Editing an antibody Fv against a putative pre-16S rRNA nuclease from Bacillota

The target is a putative pre-16S rRNA nuclease from Bacillota, and the sequence used may be one domain of it.

Target: MSRVMGVDFGDVRTGIALSDPSGFLASTLCTITETDMKKVAAQVAALAAQHAVSAIVIGYPKNMNNTLGPRVEKTLAFRDELAGLTGCELVLRDERCTTISATRQLNDTNTRGKKRKAVLDAVAATIILQDYLDSMAR

Starting antibody, heavy and light variable domains: VH: EVQLVESGGGLVQPGGSLRLSCAASGLTLSDYTMSWVRQAPGKGLEWVSVFRDSGRTRNADSVKGRFTISRDNSKNTLYLQMNSLRAEDTAVYYCARFDYLHYFDVWGQGTTVTVSS VL: DIQMTQSPSSLSASVGDRVTITCRASQSIIIWLNWYQQKPGKAPKLLIYAADFLESGVPSRFSGSGSGTDFTLTISSLQPEDFAIYYCQEGLTSGGEITFGPGTKVDIK

Predicted starting complex, target first:
């Protein structure tokens, strides 16, 4: 089984996570600090190749009323840039599928105020990937 | 604040069974990935078993088929059922929480299991 | 399976010394290495996660570095309270198990 990558695309910081080869657990890899979407896509593609990734799961932030906001448009543009750079399967994952337990863990981490911002951004990518992996194991 | 308290350790003969408990306070166990980690006398740390917040589990090869990790959400308690115990299972058993970054950030004080004739 | 080694197995050093402990994995674990401190009769305490991130409340004299197979824990100026055993730990890189290193005992003389 090959690794799956999770991506939380952001304007300045993009969080990256990887799965173990068996798809049991997602782990934080890094945070890319970069504003140029093409440069972010190139770095993501390079990381995917480096770690023999077969699929990239990208968080897909719909508004709560199920409409497409500006961040969704940027995420789709990012996905399109990435598609030209990698042979990996690209999966959009609706972030609203995040479990209540994952949301509580993220809020608890933020409330305790002890994690560096870059770590918190990478944790979001890990949550997205973990949710995907758990859905595939059902 | 956040506490994990193990209990249920003791002296047991080879081939016997024992159930360890880890009672949590200050956190809801169903929100977190939890693990058992053991330490034989004078030895290093050894991972035993993990219970994902999703309910998926994994056991170390050394205990596979003999140990079962479980969780009772209504009691906010994690369990380790240990069957077919062997002398090499003698250890202090710790209950520990994973953060999303998959490190053990909260540990209990441990409970001692001695497997001896 | 991932095998973890630590070097040295034990050391003695004076207060104020710079101490370096290494951890080596049998195959790449990328950056997924954590460091723990354990004092006699106590549960382990997390020091460093993801190779080089300092856990909250840990003194800044502790630092971590490395990626791939070779990782280092450094204590820049050893203090009397740093007497302990130090463990590295990798998580689920091989897809099934979590592995700790064998430990490095630090004695202060």
């Amino acid at each position: 089984m090959s690794r799956v990558m999770g991506v939380d695309f952001g304007d300045v910081r993009t969080g990256i996570a990887l799965s173990d080869p068996s798809g049991f657990l997602a782990s934080t890899l890094c945070t890319i600090t970069e504003t140029d979407m093409k440069k972010v896509a190139a770095q993501v593609a390079a990381l995917a190749a480096q770690h023999a990734v077969s699929a990239i799961v990208i968080g897909y932030p719909k508004n709560m009323n199920n409409t497409l906001g500006p961040r969704v448009e940027k995420t789709l543009a990012f996905r399109d840039e990435l598609a030209g750079l990698t042979g990996c399967e690209l999966v959009l994952r609706d972030e609203r599928c995040t479990t209540i337990s994952a949301t509580r863990q993220l809020n608890d981490t933020n409330t305790r105020g002890k994690k560096r911002k870059a770590v918190l951004d990478a944790v979001a990518a890990t949550i997205i990937l973990q949710d995907y992996l758990d859905s595939m194991a059902r | 604040e956040v506490q994990l308290v193990e209990s249920g350790g003791g002296l047991v003969q080879p081939g016997g069974s024992l159930r360890l408990s880890c009672a949590a306070s200050g956190l809801t166990l169903s929100d977190y990935t939890m693990s058992w980690v053991r330490q034989a006398p004078g030895k290093g740390l050894e991972w035993v078993s993990v219970f994902r917040d999703s309910g998926r589990t994994r056991n170390a090869d050394s205990v596979k088929g003999r140990f079962t990790i479980s969780r009772d959400n209504s009691k906010n308690t994690l369990y380790l059922q240990m069957n077919s115990l062997r002398a090499e299972d003698t250890a202090v058993y710790y209950c520990a929480r994973f953060d999303y970054l998959h490190y053990f950030d909260v540990w209990g004080q441990g409970t001692t299991v001695t497997v001896s004739s | 399976d991932i095998q973890m080694t630590q070097s040295p197995s034990s050391l003695s050093a004076s207060v104020g010394d710079r101490v370096t402990i290494t951890c080596r994995a049998s195959q790449s674990i990328i950056i997924w290495l954590n460091w723990y401190q354990q004092k006699p009769g106590k549960a382990p305490k997390l020091l460093i996660y993801a190779a080089d991130f300092l856990e909250s409340g840990v003194p800044s004299r502790f630092s971590g570095s490395g990626s791939g197979t070779d990782f280092t824990l450094t204590i820049s100026s050893l203090q009397p309270e740093d007497f302990a055993i130090y463990y590295c730990q990798e998580g689920l890189t091989s897809g099934g198990e979590i592995t700790f290193g064998p430990g490095t005992k630090v004695d202060i003389k």

Every structure and every outcome below is computed by a structure prediction model, and none has been confirmed by experiment. Residues are numbered sequentially along each chain as shown; H: marks the antibody's heavy chain and L: its light chain.

Round one starts from the design above, which is the first incumbent, meaning the best design so far. The edit is L:T93V, in CDR-L3. It is expected to be a stronger binder than the incumbent, and it is carried forward. L:T93 makes only slight contact with the target's P21, whereas L:V93 packs against the target's L25. Valine is about the size of threonine but lacks the hydroxyl, so a likely reason is that it sits more comfortably beside a greasy leucine. The whole pose also shifts: H:S54 gains a hydrogen bond to the target's D134, while H:L101 loses its packing on T28, H:H102 on A26 and L:I30 on H51. The gain therefore may not belong to the new side chain's contact alone.

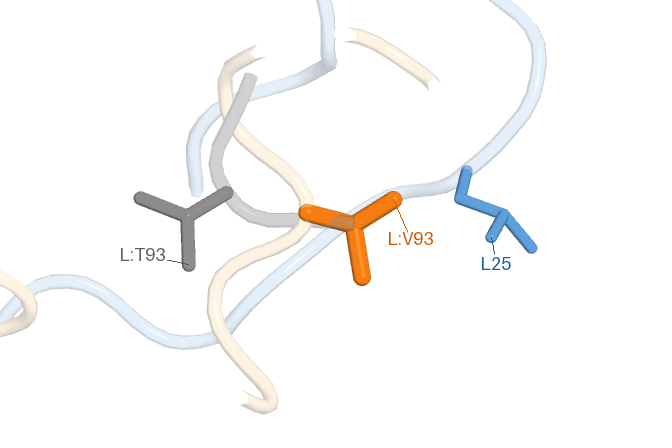
L:T93V beside the target's L25, with the old side chain in gray, the new one in orange, the target in blue, and the old binder laid onto the new pose. Only one of the repeated predictions is pictured each time, with dashes for its possible hydrogen bonds; the text counts only contacts that most of the models share.

Round two makes two edits on the heavy chain, H:Y32M/R56Y, one in CDR-H1 and one in CDR-H2. The pair is expected to be a far weaker binder, so the incumbent stays. In the incumbent, H:Y32 packs on the target's Q105 and hydrogen-bonds to D108. H:R56 forms a salt bridge with the target's D134, hydrogen-bonds to the backbone of G23, and packs on F24, D134 and A137. With the edits, the model is too unsure of the arrangement for new contacts to be read. Tyrosine carries no positive charge to pair with D134, which may be part of the loss, but the two edits come together and the blame cannot be divided.

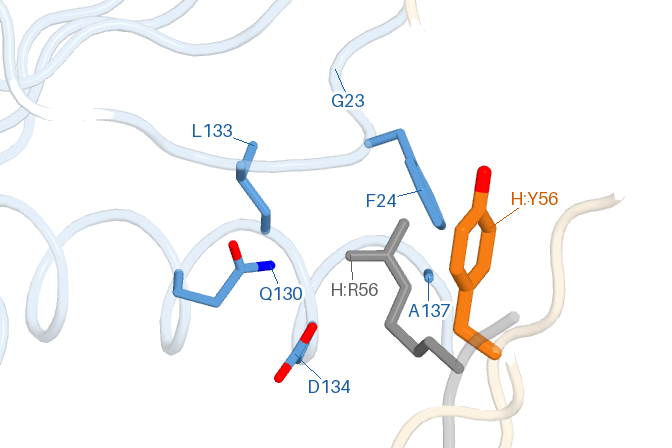
H:R56Y, drawn with the target's G23, F24, Q130, L133, D134 and A137.

Round three takes up CDR-H3 with H:Y100H. The prediction is a binder about as strong as the incumbent, which is kept. H:Y100 packs on the target's A102, Q105, I127 and Q130; H:H100 only grazes Q105, V123 and I127. Elsewhere, L:F53 picks up packing on the target's K115. The smaller ring gives up contact at no clear predicted cost, and the contacts don't say why.

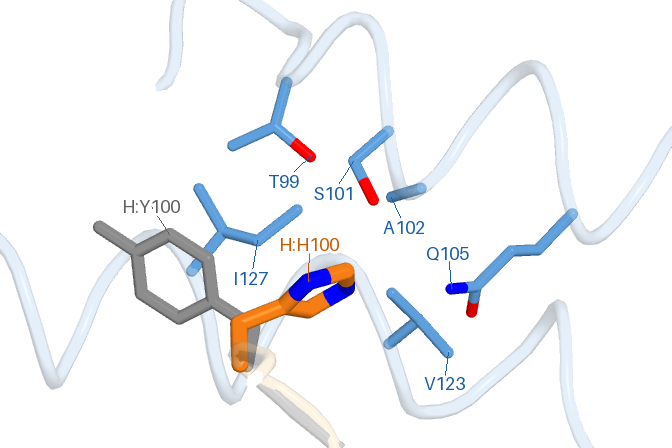
H:Y100H near the target's Q105, V123 and I127, with the old binder laid onto the new pose.

In round four the edit is L:F53M, in CDR-L2. This too is expected to bind about as well as the incumbent, and the incumbent remains. L:F53 has no steady contact with the target at this stage, so there is little to lose. L:M53 does pack on the target's R116, but that seems to add little: the contact is between a greasy side chain and a charged one.

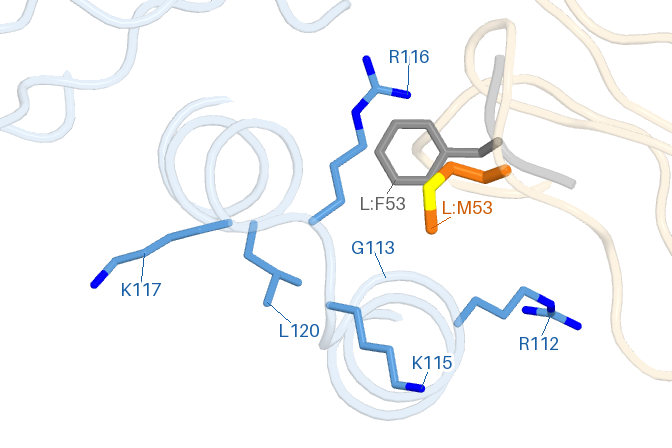
L:F53M, drawn with the target's R112, K115, R116, K117 and L120.

Round five returns to CDR-H3 with H:D105Q. No real change in binding is expected, and the incumbent holds its place. H:D105 packs on the target's R112 and forms a salt bridge with it. Glutamine is neutral, and H:Q105 makes no steady contact at all. Losing a salt bridge without a predicted penalty suggests that this one contributes little to the modelled binding.

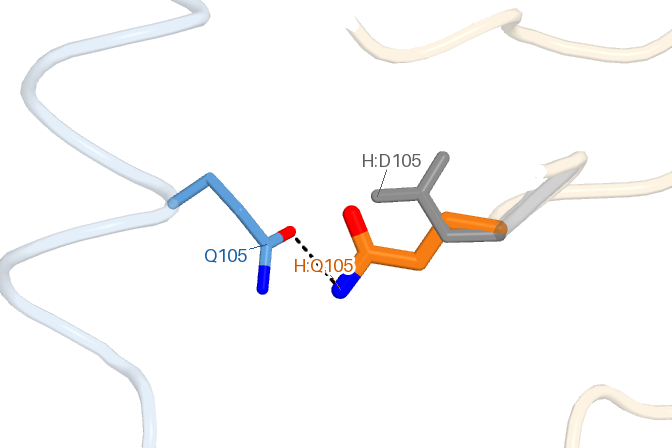
H:D105Q near the target's Q105, with the old binder laid onto the new pose.

Round six changes an acid to a greasy residue in CDR-H1: H:D31L. The edited design is expected to be neither clearly stronger nor clearly weaker, so it isn't carried forward. H:D31 packs on the target's R104, forms a salt bridge with it, and makes a hydrogen bond to Q105 through its own backbone. H:L31 cannot form the salt bridge, but it packs on the target's S101 and R104 and keeps the backbone bond. H:Y100 also gains packing on the target's T126. What remains may be enough to offset the lost charge pair.

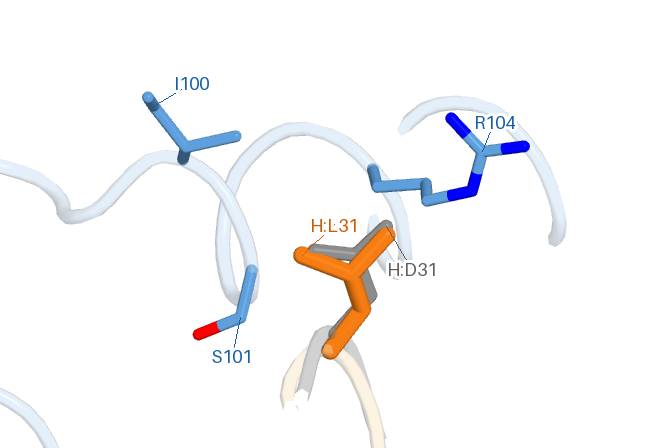
H:D31L, drawn with the target's I100, S101 and R104.

Round seven goes to CDR-L3, next to the valine from round one, with L:L92W. It is expected to be a stronger binder and becomes the incumbent. L:L92 holds the target's S27 by a hydrogen bond from its backbone. L:W92 packs on the target's L18, S27 and L29, although the backbone bond is not seen in this model. H:R58 loses a salt bridge with the target's D20. The gain probably comes from the large aromatic side chain, which covers two leucines that the smaller residue did not reach.

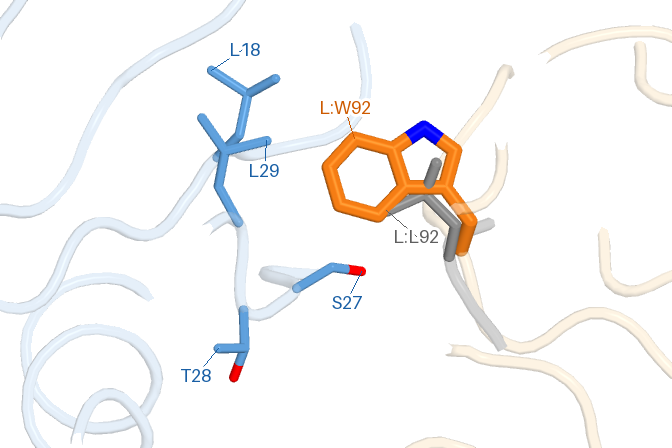
L:L92W, drawn with the target's L18, S27, T28 and L29.

Round eight pairs an edit in CDR-H3 with one in CDR-L3: H:Y100H/L:S94E. Together they are expected to give a stronger binder, and both are carried forward. H:Y100 packs on the target's V123 and I127; H:H100 instead packs on Q105 and D108 and hydrogen-bonds to T109. L:S94 lies only lightly against the target's R3 and D20, while L:E94 forms a salt bridge with R3 and packs on P21. Nearby, H:D31 gains a backbone hydrogen bond to the target's S101, H:Y32 packs on R104, and H:R56 hydrogen-bonds to the backbone of F24. Glutamate's negative charge suits the positive R3, which is a plausible source of the gain. H:Y100H alone made little difference in round three, but that was on an earlier incumbent, so the credit stays shared.

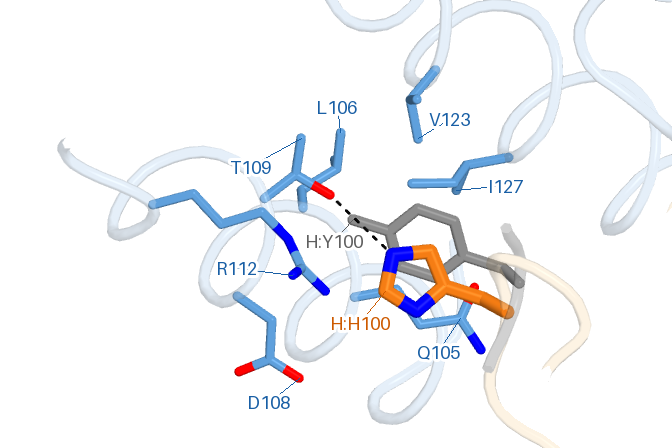
H:Y100H, drawn with the target's Q105, D108, T109, V123 and I127.

Round nine edits CDR-H1 and CDR-H2 together, H:Y32D/D53N. The result is expected to be a weaker binder, and the incumbent stays. H:Y32 packs on the target's R104, but H:D32 finds no steady contact. H:D53 hydrogen-bonds to the target's S101 and packs on it, while sitting uncomfortably close to another acid, D134. H:N53 removes that like charge, yet it touches D134 only lightly and loses S101. The pose shifts as well: H:D99 gains a hydrogen bond to the target's Q105, while H:D31 loses its backbone bond to S101, H:R56 its bond to the backbone of F24, and H:H100 its packing on Q105. Easing one repulsion evidently doesn't make up for the rest, though the two edits can't be separated.

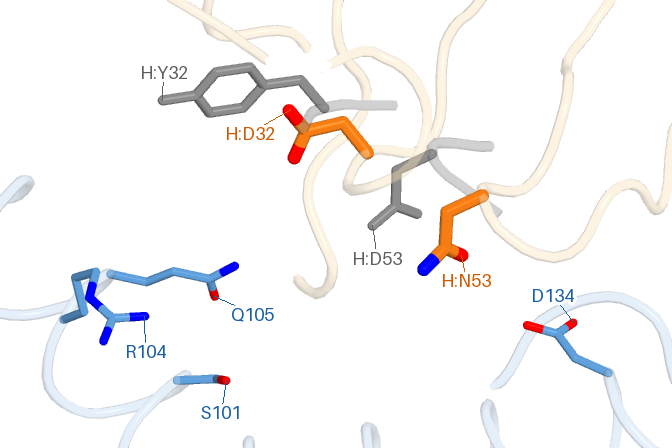
H:Y32D/D53N, drawn with the target's S101, R104, Q105 and D134.

Round ten tries a larger ring at a position already changed, with H:H100W. A weaker binder is expected, and histidine stays. H:H100 packs on the target's Q105 and D108 and hydrogen-bonds to T109. H:W100 packs on more of the target, namely A102, Q105, T126, I127 and Q130, and hydrogen-bonds to Q105, but it gives up D108 and T109. Around it, H:Y103 packs on the target's R112 and H:D105 forms a salt bridge with it, while H:R97 brings a like charge close to the same arginine and L:F53 loses its packing on K115. More contact does not mean better predicted binding here, and the contacts alone don't settle why.

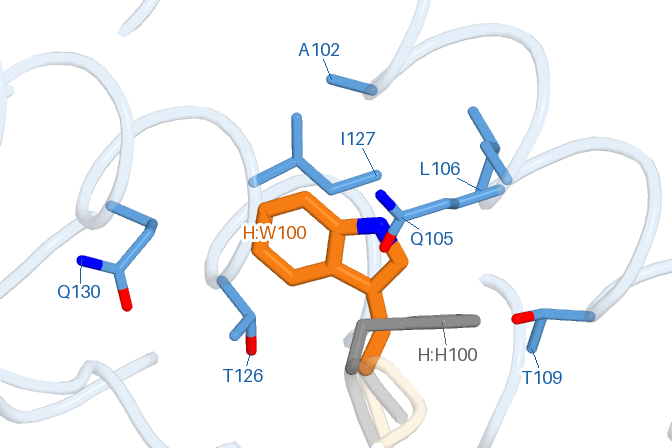
H:H100W, drawn with the target's A102, Q105, T109, T126, I127 and Q130.

Round eleven edits CDR-H2 and CDR-L2 at once, H:R56W/L:F53Y. The pair is expected to be a weaker binder and is not kept. H:R56 forms a salt bridge with the target's D134, hydrogen-bonds to the backbone of G23 and F24, and packs on F24, D134 and A137. H:W56 packs on G23, F24, L133 and A137, but has no charge to offer D134. L:F53 packs on the target's K115, K117 and L120; L:Y53 keeps K117 and L120 and adds a hydrogen bond to the backbone of K117. The lost charge pair is the likelier cause, but this round doesn't isolate it.

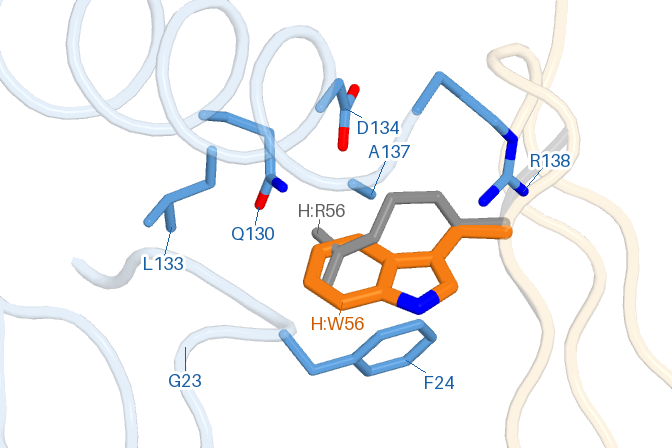
H:R56W, drawn with the target's G23, F24, L133, D134 and A137.

Round twelve comes back to CDR-L3 with L:W92L. It is expected to be a far weaker binder, and tryptophan stays. L:W92 packs on the target's L18, S27 and L29, and its backbone hydrogen-bonds to S27. L:L92 keeps only the backbone bond. L:W32 loses its hydrogen bond to the backbone of the target's T28 and its packing on V119, and L:Y49 loses its packing on R112; H:L101 gains packing on R112. This edit undoes round seven in a later design, and the larger side chain is again favored, probably for the greasy surface it covers.

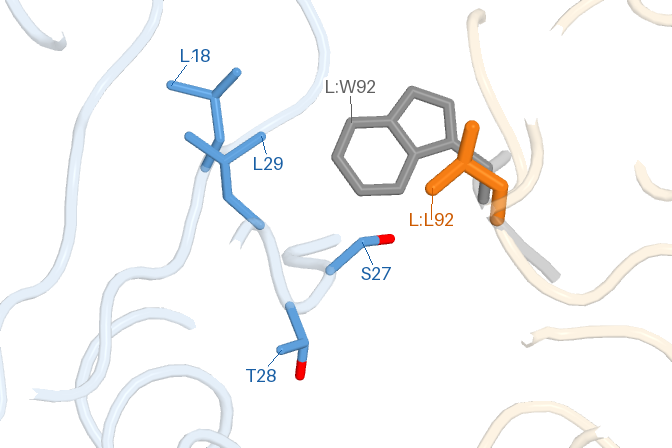
L:W92L, drawn with the target's L18, S27, T28 and L29.

Round thirteen places a bulky residue in CDR-H2, H:S54W. The expectation is a weaker binder, so serine remains. H:S54 hydrogen-bonds to the target's D134 and packs on it. H:W54 packs on D134 and R138 but loses the hydrogen bond. H:H102 gains one to the target's S27, while H:D53 loses its bond to S101, L:I31 its packing on K117 and L:W32 its packing on L120. A small polar side chain seems to suit this acid better than a large aromatic one.

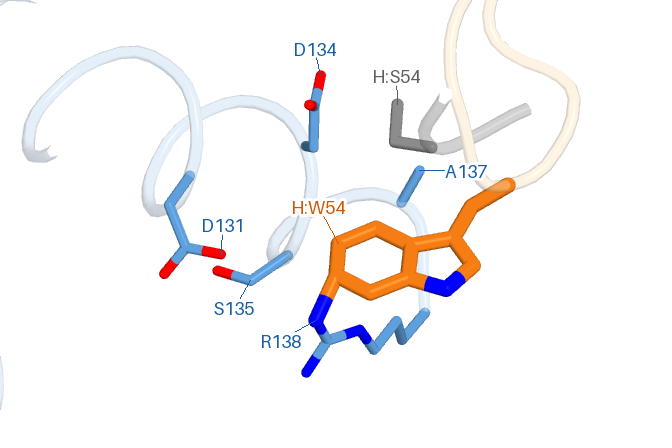
H:S54W, drawn with the target's D131, D134, A137 and R138, and with the old binder laid onto the new pose.

Round fourteen enlarges a small residue in CDR-L2: L:A50L. It is expected to be a far weaker binder, and the incumbent is unchanged. L:A50 makes only faint contact with the target's K117, and the placement of L:L50 is too uncertain to interpret. Leucine's extra bulk may not be accommodated here, but the contacts don't show it.

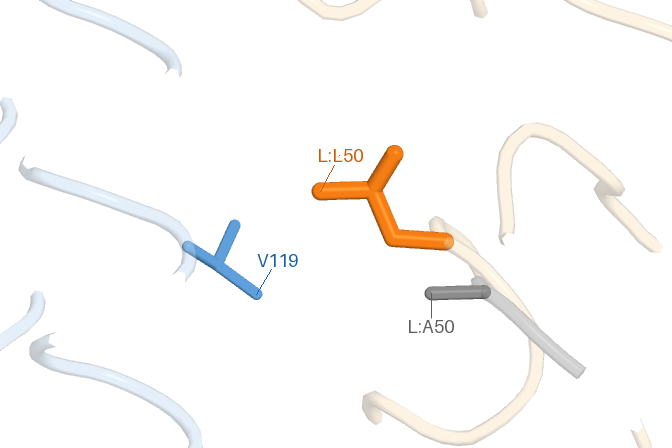
L:A50L, drawn with the target's V119.

Round fifteen replaces two arginines in CDR-H2, H:R52T/R58Y. A far weaker binder is expected, and both arginines stay. H:R52 packs on the target's F24 and Q130 and forms a salt bridge with D134; H:R58 hydrogen-bonds to S22 and packs on F24. The edited design gives no trustworthy arrangement to compare. Neither replacement carries a positive charge, which could matter most at H:52, but the pair was not split.

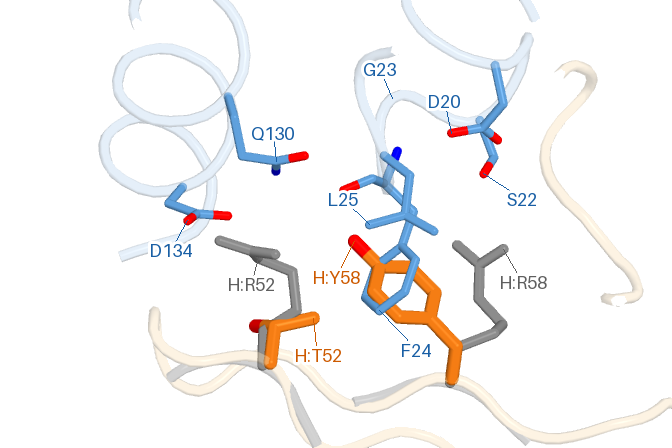
H:R52T/R58Y, drawn with the target's S22, F24, Q130 and D134, and with the variant laid onto the earlier design's pose.

Round sixteen is another edit in CDR-L2, L:F53L. It is expected to bind about as well as the incumbent, and phenylalanine is kept. L:F53 packs on the target's K115, K117 and L120, while L:L53 retains only a light touch on L120. As with methionine in round four, the swap makes little predicted difference, so this side chain seems to carry little of the binding.

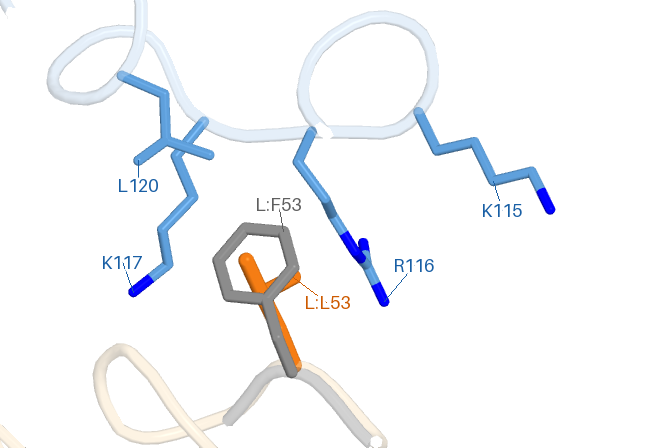
L:F53L, drawn with the target's K115, R116, K117 and L120.

The overall best is the design from round eight, which carries H:Y100H, L:L92W, L:T93V and L:S94E. It is expected to be a far stronger binder than the starting antibody.

Final antibody: VH: EVQLVESGGGLVQPGGSLRLSCAASGLTLSDYTMSWVRQAPGKGLEWVSVFRDSGRTRNADSVKGRFTISRDNSKNTLYLQMNSLRAEDTAVYYCARFDHLHYFDVWGQGTTVTVSS VL: DIQMTQSPSSLSASVGDRVTITCRASQSIIIWLNWYQQKPGKAPKLLIYAADFLESGVPSRFSGSGSGTDFTLTISSLQPEDFAIYYCQEGWVEGGEITFGPGTKVDIK

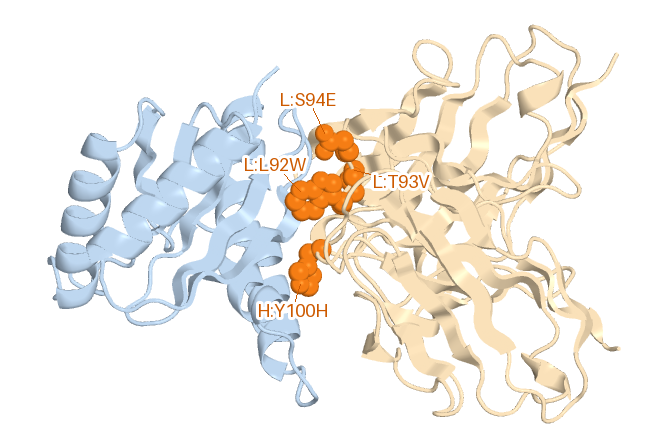
The whole final complex, with the target in pale blue, the binder in pale orange, and the side chains that differ from the start shown as orange spheres.

What does this target want from a binder? The predictions favor a light chain whose CDR-L3 matches a mostly greasy patch. The clearest lesson is at L:92, where a large aromatic side chain over the target's L18 and L29 is preferred in both directions of the swap. Beside it, a small greasy residue at L:93 suits L25, and an acid at L:94 probably suits R3, though it was tried only alongside H:Y100H. On the heavy chain, the predictions favor keeping arginines at H:52, H:56 and H:58, near the target's D134, F24 and S22. Every edit that removed one lost ground, but always in company, so their separate worth is unproven. Keep H:54 small and polar beside D134, and L:50 small. At H:100, histidine is favored over tryptophan, and it matched tyrosine when tested alone. Replacing H:Y32 lost ground twice, each time with a partner edit. L:53 tolerates methionine or leucine, and H:31 and H:105 tolerated losing their acids in earlier incumbents, so these are poor places to look for large gains. Above all, avoid trading a charge pair or a hydrogen bond at D134 for bulk, and don't assume that more contact means stronger predicted binding.